# Side-chain swaps in a minibinder against TodT

The target is the response regulator protein TodT from Gimesia, possibly a single domain of it.

Target sequence: MNMDNLFPDIFLIDDDDAIRNSTSALLNSQGISVIQFNSAEDFLSRTDNTIRGCVISDFHMKEGLNGIDLLKRMQMSDYQLPVIIISGSLTEPDKVEAIASGAYAILEKIDLPQCLLKLINAALNETG

Starting binder: MLSEEEVEKLQDEAIESVKKDPVYKSLNKKEQFEYARPKADNLKTPAEKALYIATLQVFINYQ

Backbone model:
Amino acid sequence: MNMDNLFPDIFLIDDDDAIRNSTSALLNSQGISVIQFNSAEDFLSRTDNTIRGCVISDFHMKEGLNGIDLLKRMQMSDYQLPVIIISGSLTEPDKVEAIASGAYAILEKIDLPQCLLKLINAALNETG
Amino acid sequence: MLSEEEVEKLQDEAIESVKKDPVYKSLNKKEQFEYARPKADNLKTPAEKALYIATLQVFINYQ
Repeated sequence: MNMDNLFPDIFLIDDDDAIRNSTSALLNSQGISVIQFNSAEDFLSRTDNTIRGCVISDFHMKEGLNGIDLLKRMQMSDYQLPVIIISGSLTEPDKVEAIASGAYAILEKIDLPQCLLKLINAALNETG
Repeated sequence: MLSEEEVEKLQDEAIESVKKDPVYKSLNKKEQFEYARPKADNLKTPAEKALYIATLQVFINYQ
């Protein structure tokens, strides 16, 4: 193992630059490295099912695939890592579909500042 | 590196420091961050300051 692998990889997908950067800074404050993507398509094109760690994706992305689309694509391509979906106003059917499509958890935006770090640790420990 | 308990406590403190502050609530998001950022100045370590500031920024961005 080398120094680049001391911490699990966190793959952060959000099309809002301010959100993506501030969330990355939160994780970096705890020594957690973050690989950023501004769309689900960018993530899917630059990764494959050998990656390990945790994916954090916003649900609503202005253009292209949304978080449920991402989950389904990852499932079809046999990705083996937990996915946390960030939600601001998901409908109950969308929440059900996200979980059915393999989401580890849905994290409400209002809870994100206080809960994200704990949820990531839980996700990484369960898939281990 | 901060323990999970220290992280939770510091994040709660950061959010509570502004959540009920009427001056903060009267400001727009850019002004809110500039108003709140100096509250981290009293913390002892760069890790504590970074966590406090990043927590505030995420909180403000998701309001």

All structures and effects on binding here are a prediction model's estimates, presumably sensible but never measured.

## Helix 1 and the target's Q114

The first mutant swaps binder residues Q to R at position 11 and D to E at position 12, and predicted affinity decreases. Originally, Q11 hydrogen-bonds to the backbone of target P113, and D12 to target Q114. Now R11 bonds to Q114 and E12 has no steady partner. The binder shifts, and its salt bridge to target K118 passes from E8 to E4. The starting design remains the current lead.

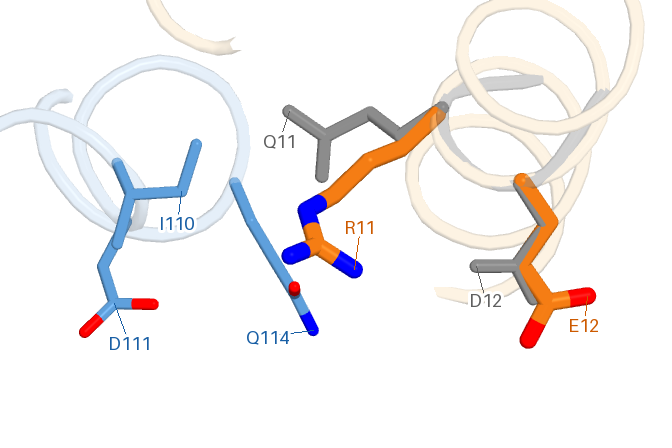
Q to R at position 11 and D to E at position 12 near target Q114, with the old binder overlaid on the new pose (old side chains gray, new orange, target blue). Each close-up shows one of several predicted models, with close polar atoms joined by dashes; a bond that most other predictions lack is treated as absent in the text.

## Helix 4 and its partners on helix 1

Swapping A to E at position 47, V to K at 58, F to H at 59 and Y to F at 62 is expected to hurt greatly. In the lead, V58 rests against target S22, L26 and P113, and F59 against P113. The mutant cannot be placed reliably; a charge on this largely nonpolar patch is one possible cause.

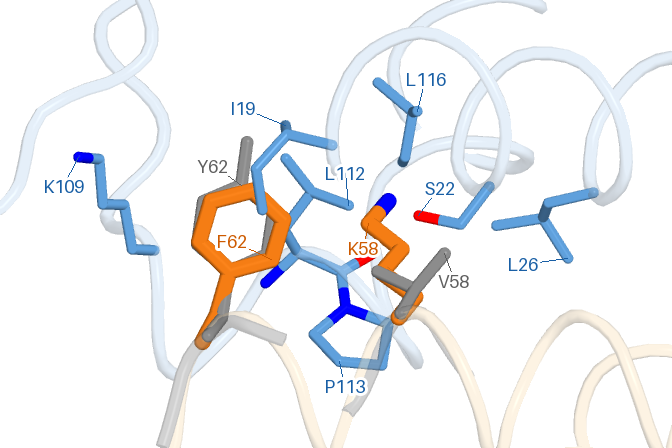
Y to F at position 62 and V to K at 58, overlaid on the earlier pose near target I19, L26 and P113.

With Q to K at position 11, D to N at 12 and Y to M at 62, predicted affinity is far lower. No dependable binding geometry emerges. The lead's Y62 lies against target I19, K109 and L112, where flexible methionine may replace a ring poorly, although the hydrogen-bonding residues of helix 1 change too.

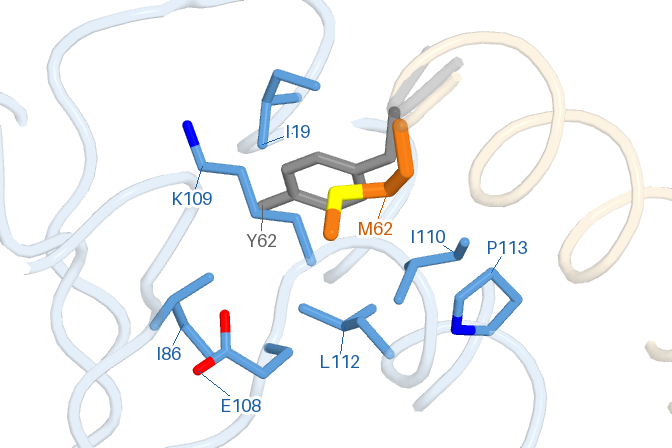
Y to M at position 62, overlaid on the earlier pose near target I19, K109 and L112.

Changing E to R at position 8, Q to E at 57 and Y to E at 62 is predicted to destabilize the complex severely. The binder's placement becomes uncertain. Arginine cannot reproduce E8's salt bridge with target K118, and E62 would bring a charge beside the target's hydrophobic I19 and L112.

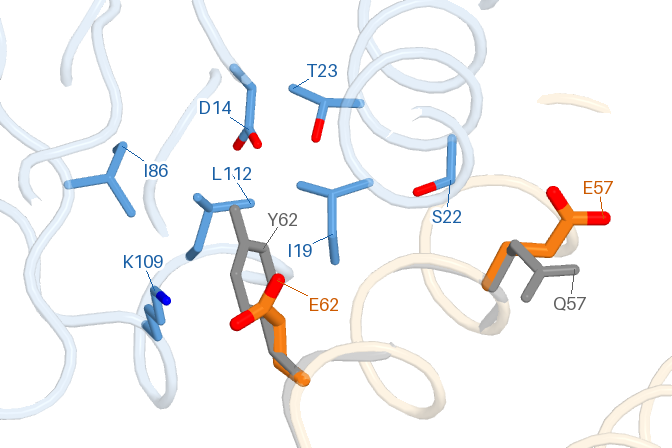
Y to E at position 62 and Q to E at 57, overlaid on the earlier pose near target I19, S22 and K109.

A mutant with Q to E at position 11 and A to K at 54 is expected to be a far weaker binder. Its docking is unresolved. Glutamate lacks Q11's hydrogen-bond donor, and lysine may fit badly where the small A54 meets target A25 and L26.

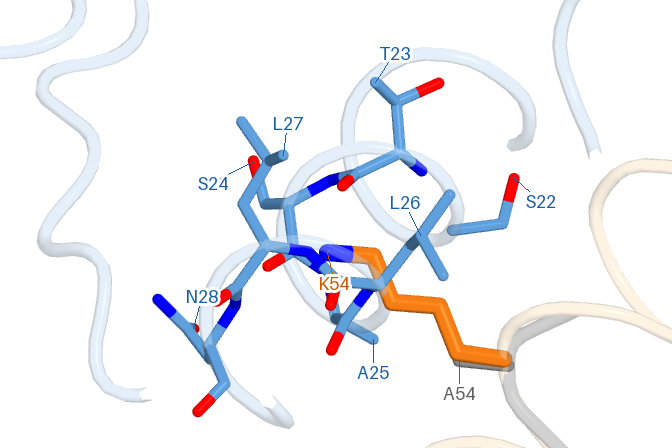
A to K at position 54, overlaid on the earlier pose near target A25 and L26.

Predicted affinity decreases sharply with V to L at position 7, I to Y at 15 and A to S at 47. In the lead, V7 grazes target Q30 and L117, and I15 leans on target Q114. Larger side chains might crowd this face, but there is no trustworthy pose to confirm it.

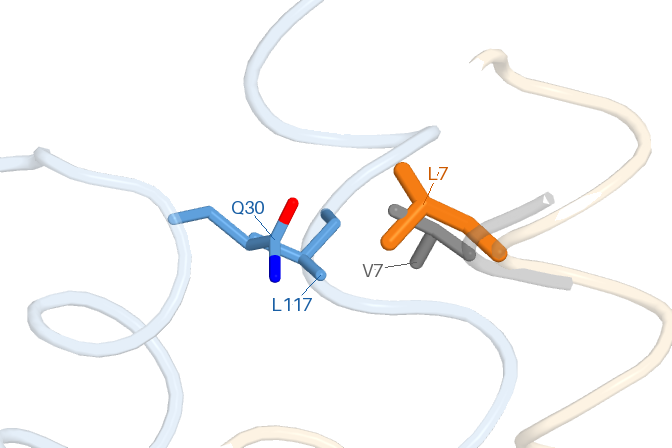
V to L at position 7, with target Q30 and L117.

Together, M to L at position 1, N to E at 61 and Y to D at 62 are expected to hurt badly. The lead's N61 hydrogen-bonds to target S22 and the backbone of A18. The mutant finds no convincing orientation, perhaps because short, charged aspartate cannot supply Y62's packing.

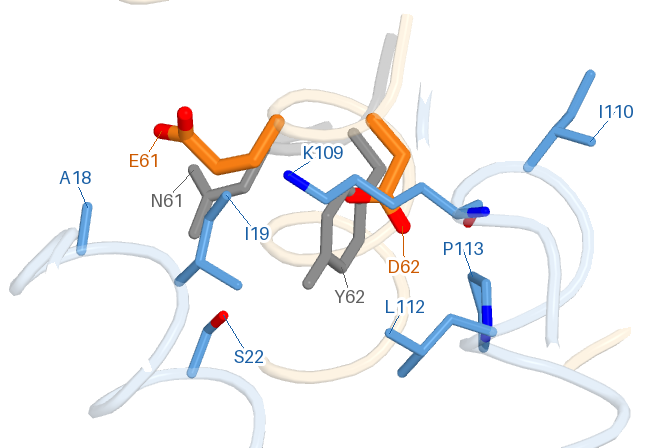
Y to D at position 62 and N to E at 61, with target A18, I19, S22 and L112.

## The edges of the interface

Swapping E to M at position 4, A to E at 50, I to V at 53 and N to D at 61 is expected to help, and this mutant becomes the current lead. Where E4 and A50 hardly reach the target, M4 lies against its L117 and K118, and E50 against its S29. D61 keeps the bond to target S22 but loses that to A18, while V53 makes no steady contact. The added packing may explain the gain, though no swap is tested alone.

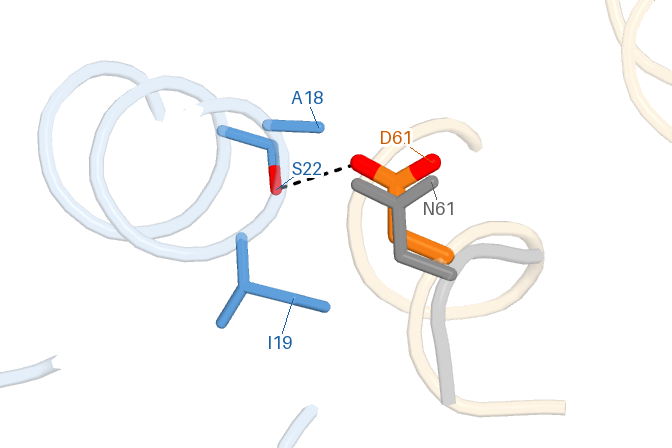
N to D at position 61, with target A18, I19 and S22.

With V to E at position 7 and A to I at 54, predicted affinity is much lower. E7, like valine, only skims target Q30 and L117. I54 reaches target A25 as well as L26, and M4 trades target L117 for N121. These modest changes do not explain so large a loss.

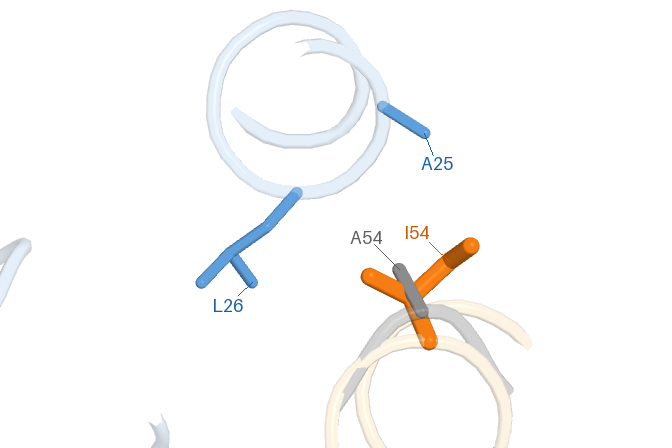
A to I at position 54, with target A25 and L26.

Changing I to V at position 15 and Y to F at 24 is predicted to stabilize the complex, and both swaps are carried forward. V15 still touches target Q114, Q11 now also packs there, and M4 gains target N121. Position 24, on helix 2, has no steady target contact either way, so any contribution is presumably indirect.

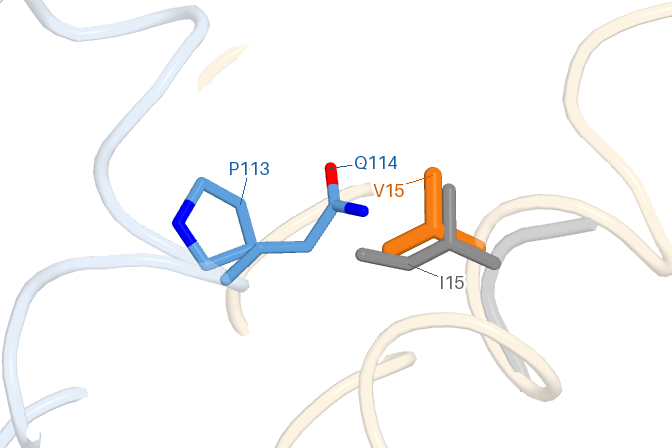
I to V at position 15, with target P113 and Q114.

After M to P at position 1, V to I at 7 and L to V at 10, predicted affinity increases, making this the current lead. The longer I7 settles against target Q30, which valine only brushes, and may fill a small gap. Positions 1 and 10 stay without steady target contacts. E8 loses its packing against target K118 but retains the salt bridge.

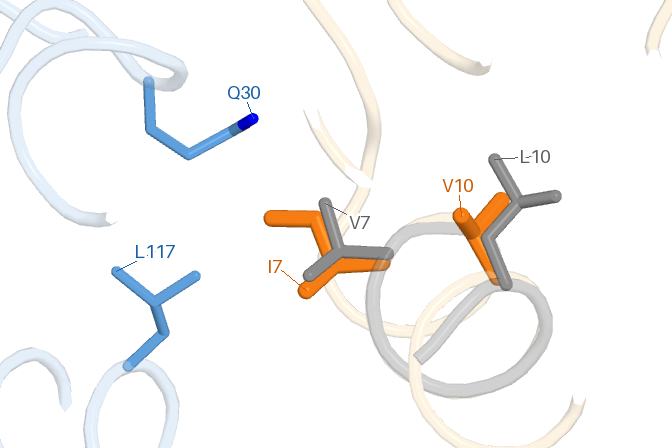
V to I at position 7 and L to V at 10, with target Q30 and L117.

## Polar contacts and the face of helix 4

A mutant with Q to E at position 11 and D to T at 61 is expected to be a weaker binder. E11 still lies against target Q114 but loses the bond to P113's backbone, probably because a carboxylate cannot donate to a carbonyl. T61 exchanges the hydrogen bond with target S22 for packing against A18 and I19. Either lost bond could matter.

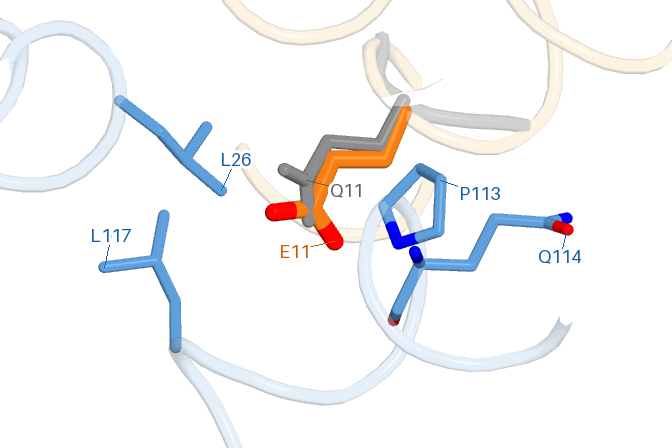
Q to E at position 11, with target P113 and Q114.

Swapping E to N at position 50, L to T at 51, A to Y at 54 and Y to W at 62 is expected to hurt. N50 lets go of target S29, but T51 hydrogen-bonds to target Q30, and Y54 spreads over target A25, L26 and S29. W62 keeps tyrosine's partners, adding target I86 and a hydrogen bond to T23. Broader contact evidently need not improve the prediction.

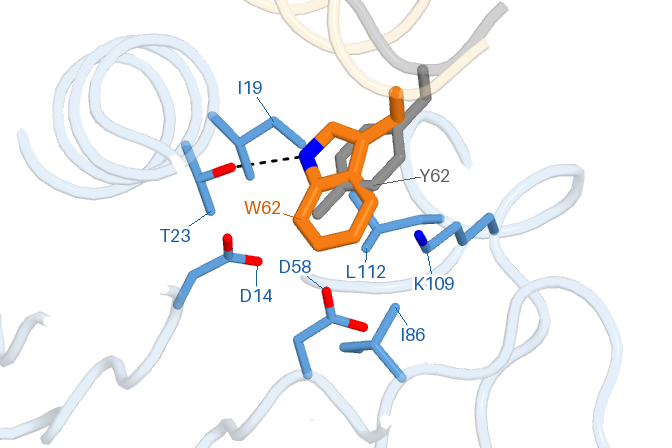
Y to W at position 62, with target I19, T23, I86, K109 and L112.

With E to R at position 8, E to D at 16 and F to Q at 59, predicted affinity decreases. The salt bridge to target K118 disappears, a plausible cause. Q59 still meets target P113, though an amide may suit proline's ring less than an aromatic does. Position 16 remains marginal.

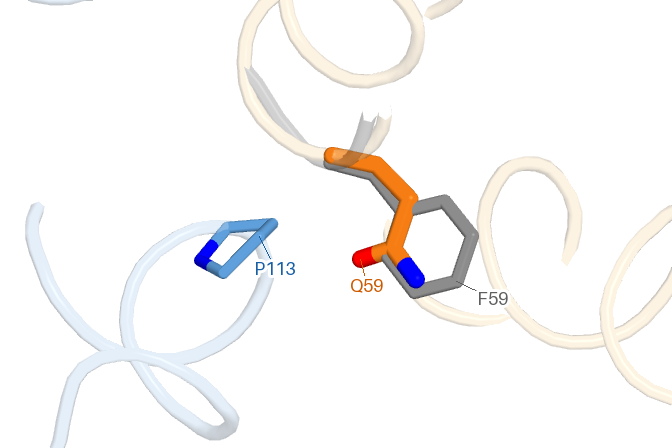
F to Q at position 59, with target P113.

Changing E to D at position 50, L to F at 51 and A to L at 54 leaves predicted affinity about the same, so the current lead stands. F51 turns glancing contacts into packing against target L26, Q30 and L117, and L54 adds target A25. These gains may be offset as D50 loses target S29 and the binder's T55 loses target P113.

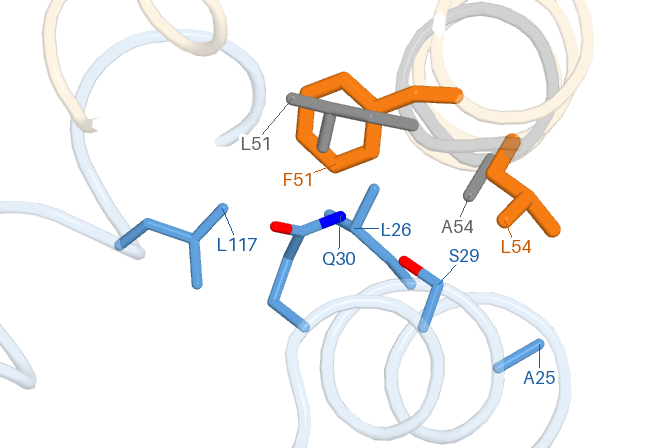
L to F at position 51 and A to L at 54, with target A25, L26, Q30 and L117.

The combination of P to M at position 1, I to L at 7, T to V at 55 and Y to W at 62 is predicted to destabilize the complex strongly. L7 and V55 preserve contact with target Q30 and P113, respectively, and W62 again adds target I86 and T23. Q11's hydrogen bond moves along the target backbone from P113 to Q114. The contacts offer no clear reason for the size of the drop.

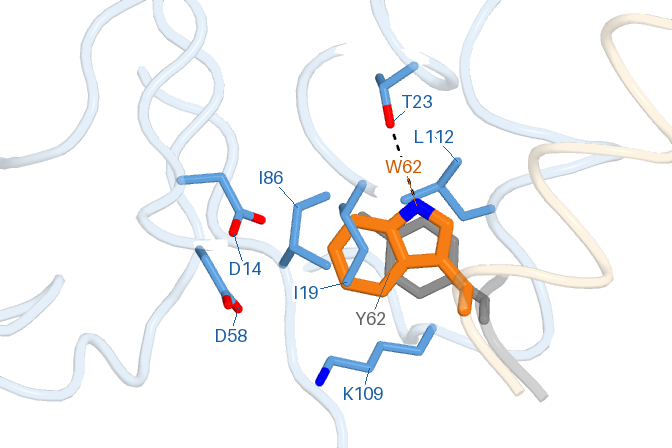
Y to W at position 62, among target I19, T23, I86 and L112.

With D to T at position 12, L to V at 51 and Q to L at 57, predicted affinity is far lower. T12 maintains the hydrogen bond to target Q114, while positions 51 and 57 only graze the target before and after, leaving the loss unexplained.

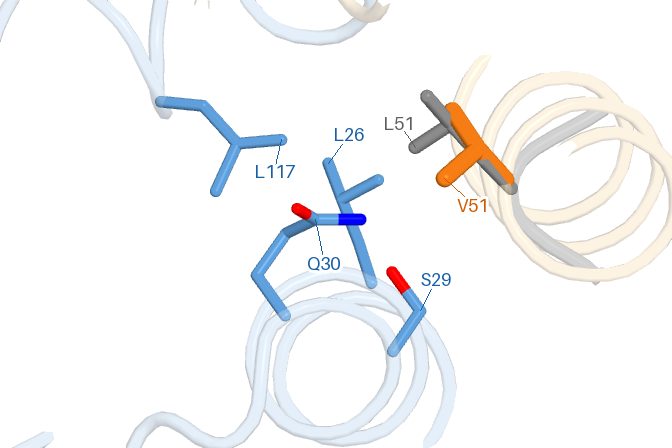
L to V at position 51, with target L26, S29, Q30 and L117.

## The whole interface

The best design is expected to be a far stronger binder than the start. It carries P1, M4, I7, V10, V15, F24, E50, V53 and D61.

Final binder: PLSMEEIEKVQDEAVESVKKDPVFKSLNKKEQFEYARPKADNLKTPAEKELYVATLQVFIDYQ

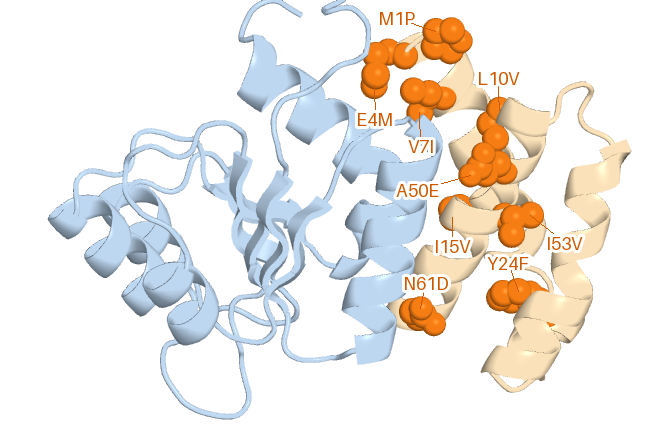
The final complex, with the target pale blue, the binder pale orange and side chains that differ from the start as orange spheres.

Because swaps always come in groups, preferences at single positions are inferences. On binder helix 1, the predictions favor an acid at position 8 for target K118, glutamine at 11 for the backbone of target P113, and aspartate at 12 for target Q114. Hydrophobic M4, I7 and V15 surround these polar contacts.

On helix 4, they favor nonpolar A54, V58 and F59, together with T55, over the target's L26 and P113 patch. They also favor E50 reaching target S29, a hydrogen-bonding residue at 61 for target S22, and tyrosine at 62 against target I19, K109 and L112.

The predictions argue against positive charge at positions 8, 11, 54 or 58, and against replacing Q11 or Y62, since every mutant that does so fares worse. Extra bulk at 54 or 62 adds contacts, but no mutant carrying it has higher predicted affinity.